The site considered here, on a DUF6932 family protein from Geodermatophilaceae, posed a problem of mixed chemistry. Its helices presented aromatic and aliphatic side chains among charged ones, while a short strand offered backbone groups for hydrogen bonding. A binder had to cover the nonpolar surface without leaving polar groups stripped of both water and partners.

The target sequence was: MVLDEPPRDVGEWQQAAAALREVVPVCAAWLGGSFLSETLEPNDIDCVWVVDEGLLNTARADPETRRYLSLFANGLIRQDDMRVDCSILPWRPRPGIEMEDARDQEYAMWRGYWDDFWQRVRNGPKGAPRTTADALPRRGYVEVVLDGFPE

The starting binder was a nanobody (VHH): QVQLVESGGGSVQPGESLRLSCQASGRLFRLLTMAWYRQAPGKQRELVARIKTGGRTDYGDSAWGRFTISRDNTRNTVYLQMTSLNVEDTAVYYCNGELLLKSPDIPDNNYWGRGTQVTVSS

In silico complex, binder last:
């Protein structure tokens, strides 16, 4: 399940999104984590910034911009009791389903990783051993369209 | 690398107002939680006001109701409007910026200005 609206208390997240968009167009953000549960006080969010692979590589050619982008590729936003772990997914769409090279396979792997990761809900008490029940697809994530996807 | 430069300090009489400014270099300003701290002689540094990247504010006990923090992202500047000043407000005022996002590739995530003196005396 993908929700189309951003989380309610996302002022810091919105500023992070605006800052990233100053250096690259951002197709969308994917948001997953405890805020998709029925908990009253969600405190862990994973954010994936979806950025066109070509534009991302062009921006990263400048060393200063590359360092700036690292804040979004492997960064953490802390706002009071909320944590937002940020990653970048280089968007690499293909018209067909066939994998032609290693970059196609890497893209498919990371996209699948995030899709699987967010569908999981931890079963049992905190700290208990993981079981295969923890891998069942029990929830979805939210897509917030920003600059949109190139055609 | 962010450099913070304060201005607007000076000497005033009790009851008067001052506006402090802090300008940040570089493109990281939008990602900074900005704050003003102060330190009077013989006392520990204390929070005066904080403003998060989204504009949400938080005030220390001594500043509440009299001081206002604001920011202008287009000018990379944070302000502290101080009113109804009294002698207990005499201190060095420091601008502080803390990165909203922490990354191993940018190890310095907390920045301080050199401070500006505010003196309230008759």
């Amino acid at each position: 399940m993908v929700l189309d609206e951003p989380p309610r208390d996302v002022g810091e997240w919105q500023q992070a999104a605006a800052a990233l968009r100053e250096v690259v167009p951002v197709c969308a953000a994917w948001l997953g984590g405890s805020f998709l549960s029925e908990t009253l006080e969600p405190n862990d969010i994973d954010c994936v910034w979806v950025v066109d692979e070509g534009l991302l590589n062009t921006a990263r050619a400048d060393p200063e911009t590359r360092r700036y982008l690292s804040l979004f590729a492997n960064g953490l936003i802390r706002q009071d009791d909320m944590r937002v772990d940020c990653s970048i997914l280089p968007w690499r769409p293909r018209p067909g389903i066939e994998m032609e090279d290693a970059r196609d396979q890497e893209y498919a792997m990371w996209r699948g990783y995030w899709d699987d990761f967010w569908q999981r809900v931890r079963n049992g008490p905190k700290g208990a051993p993981r079981t295969t029940a923890d891998a069942l697809p029990r929830r979805g994530y939210v897509e917030v369209v920003l600059d949109g996807f190139p055609e | 690398q962010v450099q913070l430069v304060e201005s607007g300090g000076g000497s005033v009489q009790p009851g008067e107002s001052l506006r402090l400014s802090c300008q940040a270099s570089g493109r990281l300003f939008r990602l900074l939680t900005m704050a003003w701290y102060r330190q009077a002689p013989g006392k520990q540094r204390e929070l005066v006001a904080r403003i998060k990247t989204g504009g949400r504010t938080d005030y220390g006990d001594s500043a509440w109701g009299r001081f206002t923090i604001s920011r202008d992202n287009t000018r990379n500047t944070v302000y502290l409007q101080m009113t109804s000043l009294n002698v207990e407000d005499t201190a060095v005022y420091y601008c502080n910026g803390e990165l909203l996002l922490k990354s191993p590739d940018i190890p310095d995530n907390n920045y301080w200005g050199r401070g500006t003196q505010v003196t309230v005396s008759s």

All structures and binding effects described here were model predictions, and experiments might show otherwise. Residues are numbered sequentially along each chain, not by an antibody scheme.

All three binding loops reached the target at the outset. CDR1 lay against the target's Ala19, Glu22, Tyr68 and Phe72, and CDR2 met its Glu12, Gln15 and Asp80. CDR3 covered the surface around target Leu71 and Ile77 and made a backbone hydrogen bond to Leu76. Each variant was built from, and compared with, the best design so far, called the parent, which was replaced only when a variant improved on it.

Thr53Tyr, in CDR2, made predicted binding no different. The threonine had donated or accepted a hydrogen bond at target Glu12 and rested against Gln15, whereas the tyrosine kept only the Gln15 contact. Elsewhere, binder Lys52 gained a salt bridge to Glu12, and binder Arg30 and Leu100 picked up contacts with Gln15. These gains may have offset the lost bond, and the parent stood.

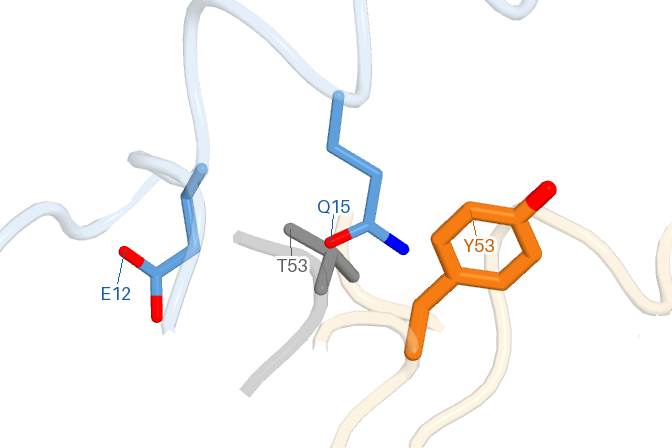
Thr53Tyr beside target Glu12 and Gln15, with the old side chain in gray, the new one in orange and target residues in blue. In every panel, a dashed line is a polar contact in that particular model; the description keeps to bonds found in a majority of the models.

Upon Gly54His, at the next CDR2 position, the complex was predicted to form about as readily. The glycine had only grazed target Gly11, Glu12 and Gln15, and the histidine settled against Gly11 and Glu12. There was evidently room for a side chain, but covering this polar patch seemed to earn little, and the change was not kept.

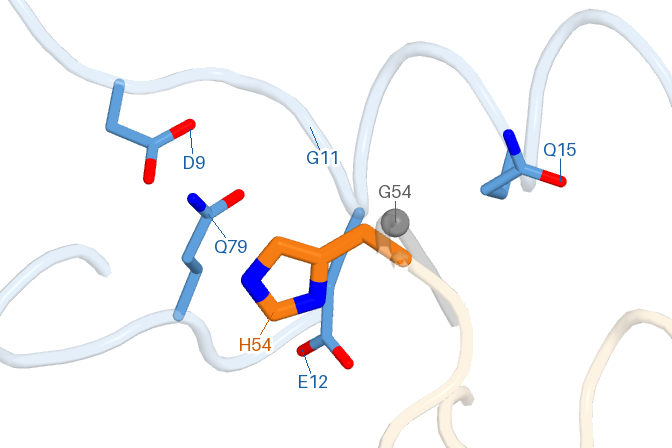
Gly54His with target Gly11, Glu12, Gln15 and nearby residues.

The modelled grip of the Arg27Gly variant neither tightened nor loosened. Removing this CDR1 side chain gave up packing against target Tyr68 and left a glancing contact with Glu64. Binder Leu100 gained contacts with target Gln15 and Ala16, while binder Arg56 lost its salt bridge to Asp80 and binder Leu101 drew away from Gly75. The arginine side chain thus appeared dispensable in this setting, although it stayed in the parent.

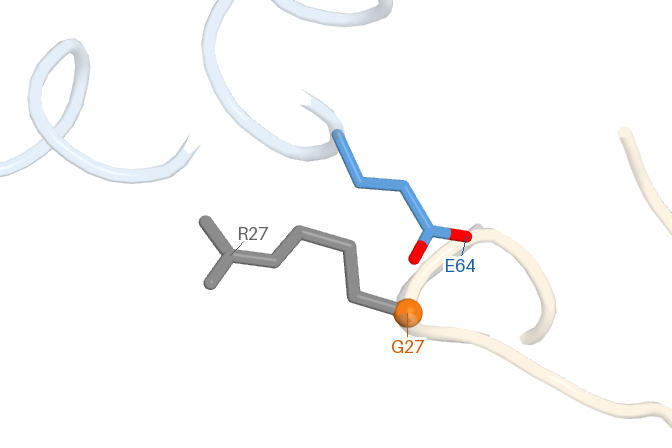
Arg27Gly near target Glu64, with the old binder laid onto the new pose.

Arg27Tyr+Leu100Arg seemed to diminish predicted affinity greatly. In the parent, Arg27 had lain against target Tyr68, and Leu100 of CDR3 against target Glu12 and Ile77. The variant could not be placed reliably on the target, so its contacts were unknown. A charged group may have been poorly tolerated beside the nonpolar Ile77, even with a glutamate nearby, but neither change was tested alone. Both were dropped.

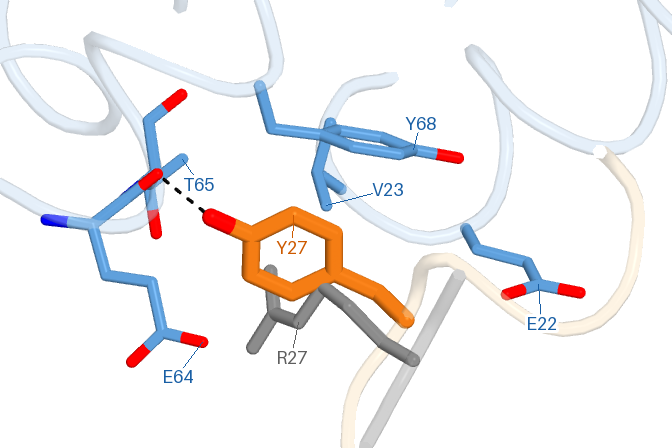
Arg27Tyr with target Glu22, Val23, Glu64, Thr65 and Tyr68.

Leu100Ile was examined next, and computed binding was enhanced by it. The isoleucine stayed against target Glu12 but no longer reached Ile77, and packing was also lost between binder Arg30 and target Ala19 and between binder Lys52 and Glu12. The contacts therefore did not explain the gain. One possibility is that isoleucine, which branches at the beta carbon and favors an extended backbone, steadied CDR3 beside the target strand. This variant became the parent.

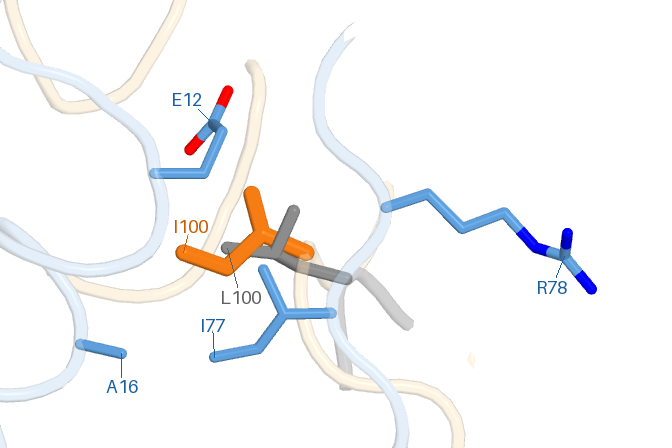
Leu100Ile among target Glu12, Ala16, Ile77 and Arg78.

Leu31Tyr, in CDR1, appeared to hurt modelled binding badly. The leucine had occupied a nonpolar patch formed by target Ala16, Ala19, Tyr68 and Phe72, and with tyrosine no dependable arrangement of the complex emerged. A longer, rigid ring tipped with a hydroxyl probably could not fit a space that suited leucine, which was retained.

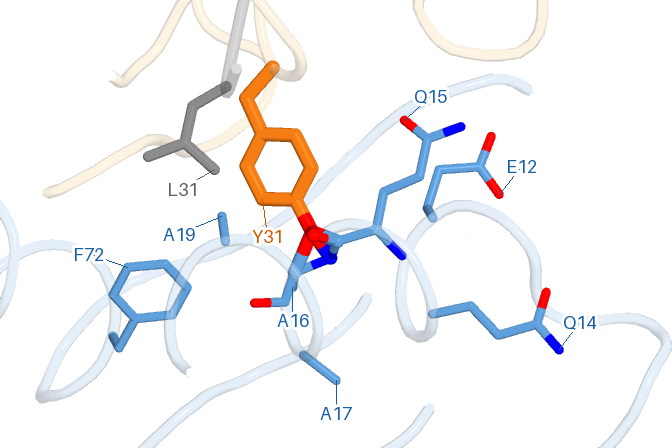
Leu31Tyr with target Gln15, Ala16, Ala19, Phe72 and their neighbors.

Ile100Ala made predicted binding weaker. The alanine gave up the packing against target Glu12 and merely brushed the stretch from Leu76 to Gln79. Binder Thr53 also lost its hydrogen bond to Glu12, although binder Arg30 gained one to target Gln15 and regained contact with Ala19. A methyl group was presumably too small to support this part of the interface, and Ile100 remained.

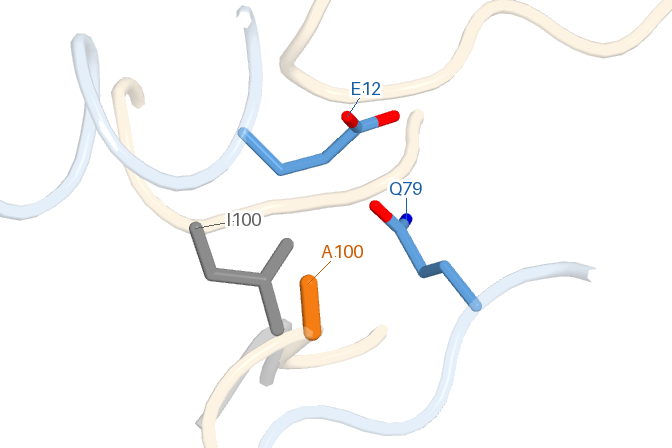
Ile100Ala with target Glu12 and Gln79.

Upon Leu101Ile, the complex was expected to form more readily. This CDR3 residue sat in a hydrophobic recess lined by target Leu71, Phe72, Gly75 and Ile77. The isoleucine preserved all those contacts and also reached Ala16. Since the two side chains are isomers of similar hydrophobicity, the benefit most likely came from shape or backbone preference. The change joined Ile100 in the parent.

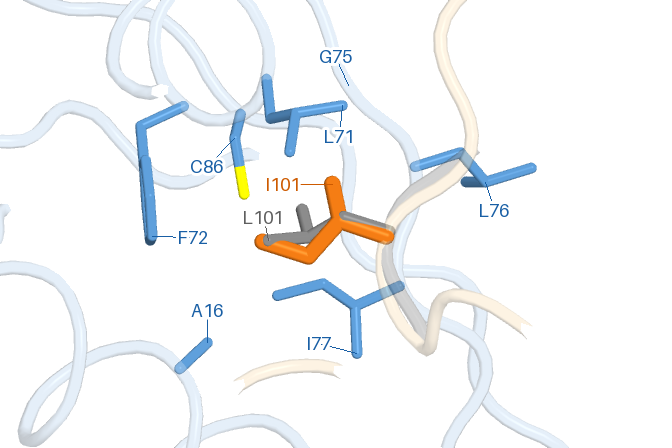
Leu101Ile amid target Ala16, Leu71, Phe72, Gly75 and Ile77.

The computed grip of the Leu28Phe+Lys102Arg variant tightened. In CDR1, Leu28 had touched only target Tyr68, whereas the phenylalanine spread across Arg67, Tyr68 and Leu71. In CDR3, Arg102 made the same backbone-to-backbone hydrogen bond with target Leu76 as the lysine had. The broader coverage of the helix by a flat aromatic ring was the more visible explanation, but a contribution from the arginine could not be excluded. Both changes were carried forward.

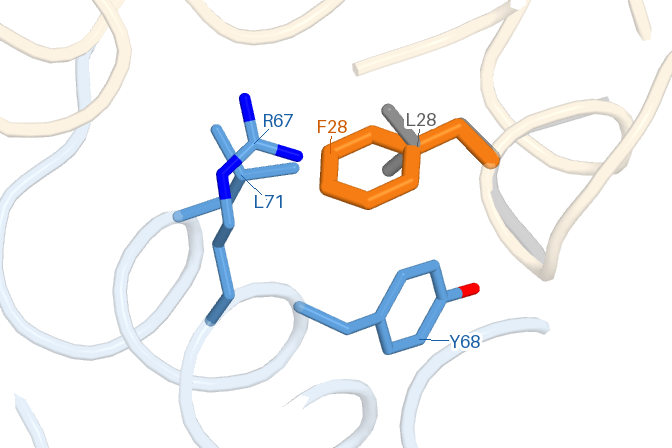
Leu28Phe with target Arg67, Tyr68 and Leu71.

Gly26Ser+Ile100Val seemed, in the model, to diminish affinity sharply. Gly26, at the start of CDR1, had skimmed target Glu64, but the serine made no lasting contact. The valine lay against target Gln79 instead of Glu12, and the whole binder shifted. Binder Arg30 gained contact with target Ala18, but Phe28 lost target Arg67, and the hydrogen bonds from binder Arg27 to Glu64 and from binder Ser103 to the Asn74 backbone disappeared. Either change could have caused the displacement, and neither was kept.

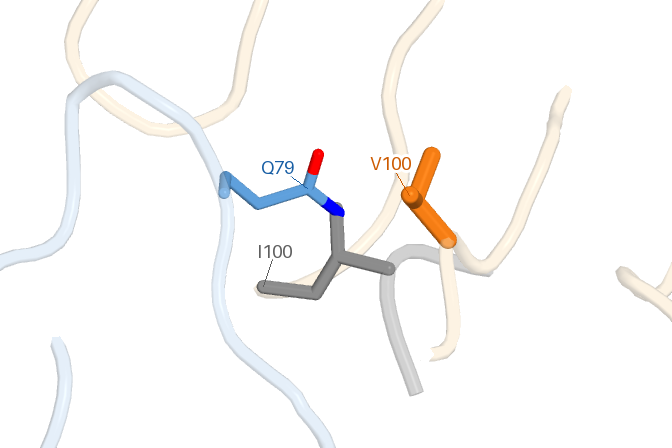
Ile100Val near target Gln79, with the old binder laid onto the new pose.

When Ile100Tyr+Ser103Leu was examined, predicted binding was greatly diminished. The parent's Ile100 had rested on target Glu12, while its Ser103 had touched Leu71 and hydrogen-bonded to the backbone of Asn74. No trustworthy placement was found for the variant. Leucine lacks the hydroxyl for such a bond, and tyrosine may have been too bulky for position 100, but the two effects could not be separated. The parent was unchanged.

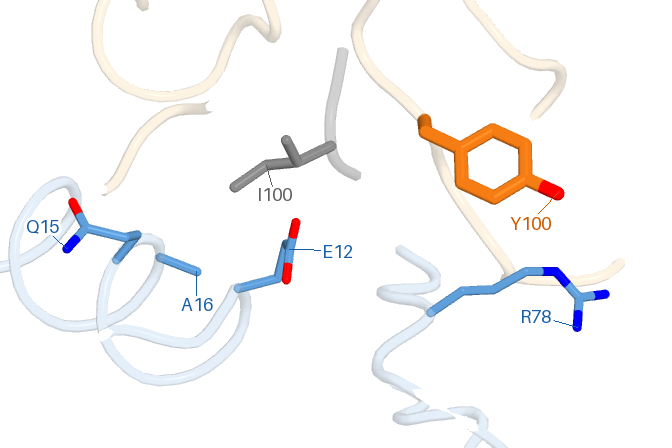
Ile100Tyr with target Glu12, Gln15, Ala16 and Arg78, the variant being laid onto the parent's pose.

Ile101Leu, a return to the original residue, appeared to hurt computed binding severely. The isoleucine had nestled against target Leu71, Phe72, Gly75 and Ile77, whereas the leucine variant had no well-defined bound position. The direction agreed with the earlier comparison of these isomers. The contacts did not account for the size of the loss, since leucine had occupied the same recess in earlier designs. Ile101 was kept.

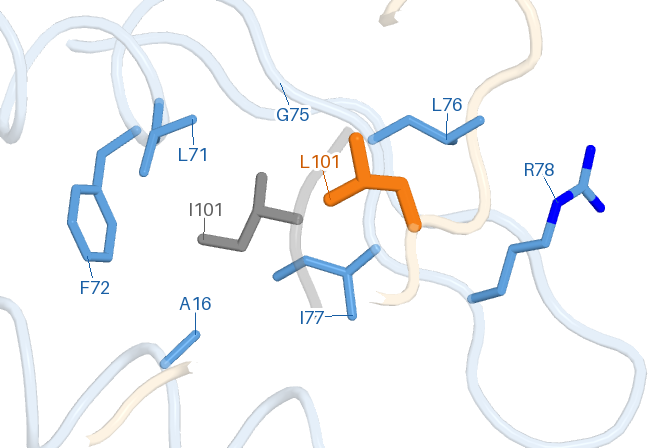
Ile101Leu with target Leu71, Phe72, Gly75 and Ile77, the variant being superimposed on the parent's pose.

Phe28Pro made modelled binding weaker. The proline held on to target Tyr68 but not to Arg67 or Leu71, and the neighboring binder Arg27 lost both its packing and its backbone hydrogen bond with target Glu64. New contacts from binder Arg30 to Ala18 and binder Leu31 to Ala16 did not compensate. The result supported a role for the aromatic ring, though proline's constrained backbone may also have distorted CDR1. Phe28 stayed.

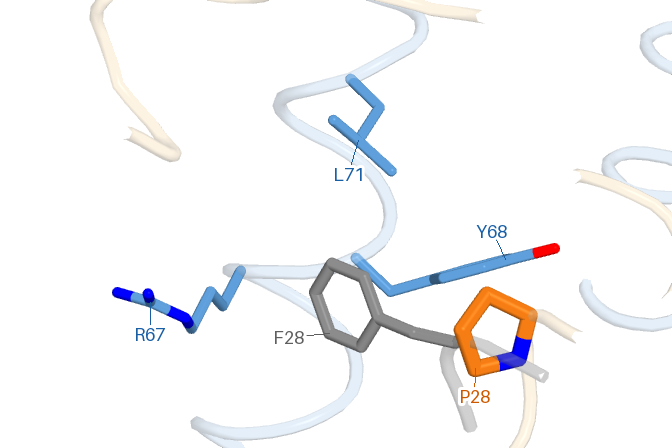
Phe28Pro with target Arg67, Tyr68 and Leu71.

Upon Gly26Ala, the complex was predicted to form far less readily. The glycine had scarcely met target Glu64, yet adding a methyl group left the binder without a credible placement, so lost contact was an unlikely cause. Glycine can adopt backbone angles that other residues resist, and CDR1 may have needed such a turn. That would also fit the earlier variant containing Gly26Ser, without clearing its valine. The change was discarded.

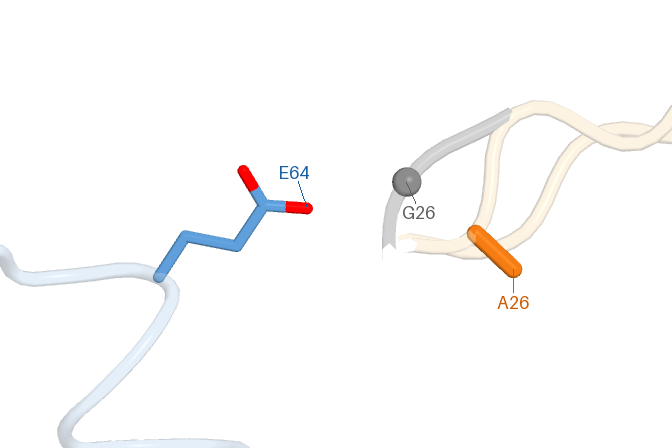
Gly26Ala near target Glu64, with the variant laid onto the parent's pose.

The predicted grip of the Thr53Ile variant loosened. In this parent the threonine lay against target Gln15, and the isoleucine added contact with Glu12, while in CDR3 binder Asp105 lost its hydrogen bond to target Asn74. That distant loss may have mattered, as may the placing of a wholly nonpolar group beside a carboxylate. Threonine and the previously tolerated tyrosine both carry a hydroxyl. Thr53 was retained.

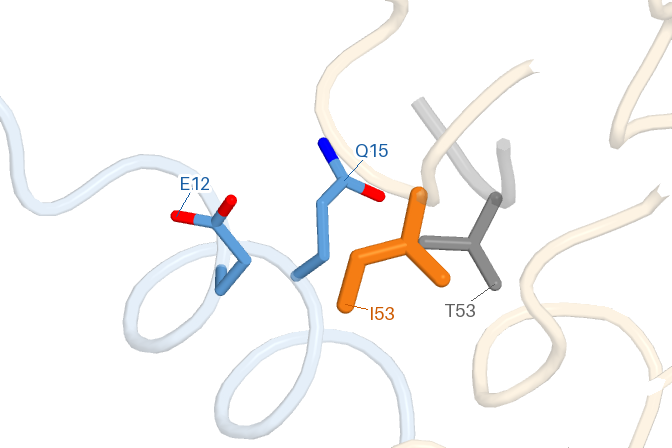
Thr53Ile beside target Glu12 and Gln15.

The best design overall was Leu28Phe+Leu100Ile+Leu101Ile+Lys102Arg, which had a confidently modelled interface and was predicted to bind far better than the starting nanobody.

Its sequence was: QVQLVESGGGSVQPGESLRLSCQASGRFFRLLTMAWYRQAPGKQRELVARIKTGGRTDYGDSAWGRFTISRDNTRNTVYLQMTSLNVEDTAVYYCNGELIIRSPDIPDNNYWGRGTQVTVSS

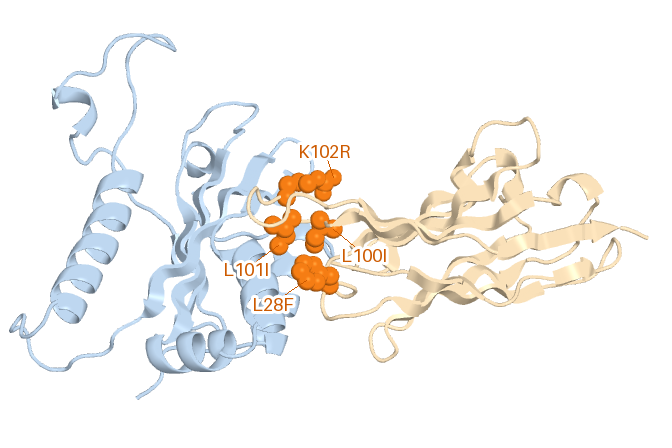
The whole final complex, with the target in pale blue, the binder in pale orange and the side chains that differ from the start as orange spheres.

Taken together, the predictions favored a binder that covered the target's Tyr68, Leu71, Phe72 and Ile77 with closely fitted nonpolar side chains. On the binder, this meant phenylalanine at 28 across the helix, leucine at 31 between the helices and isoleucine at 101 in the recess, with another isoleucine at 100 against target Glu12. Polar contacts surrounded this core in the final model. Binder Arg30 and Lys52 formed salt bridges with target Glu22 and Glu12, respectively, and the backbone of binder Arg102 paired with target Leu76. Binder Ser103 and Asp105 hydrogen-bonded to target Asn74, and binder Arg27 to Glu64 and Thr65.

The predictions also favored keeping glycine at binder position 26, and avoiding tyrosine at 31, proline at 28, isoleucine at 53, alanine at 100 and leucine at 101. Arginine, valine or tyrosine at 100, tyrosine at 27 and leucine at 103 fared poorly too, though only paired changes tested them. Added bulk in CDR2 brought no predicted benefit, and the clearest single gains came from changing the shape of a hydrophobic side chain while keeping its size.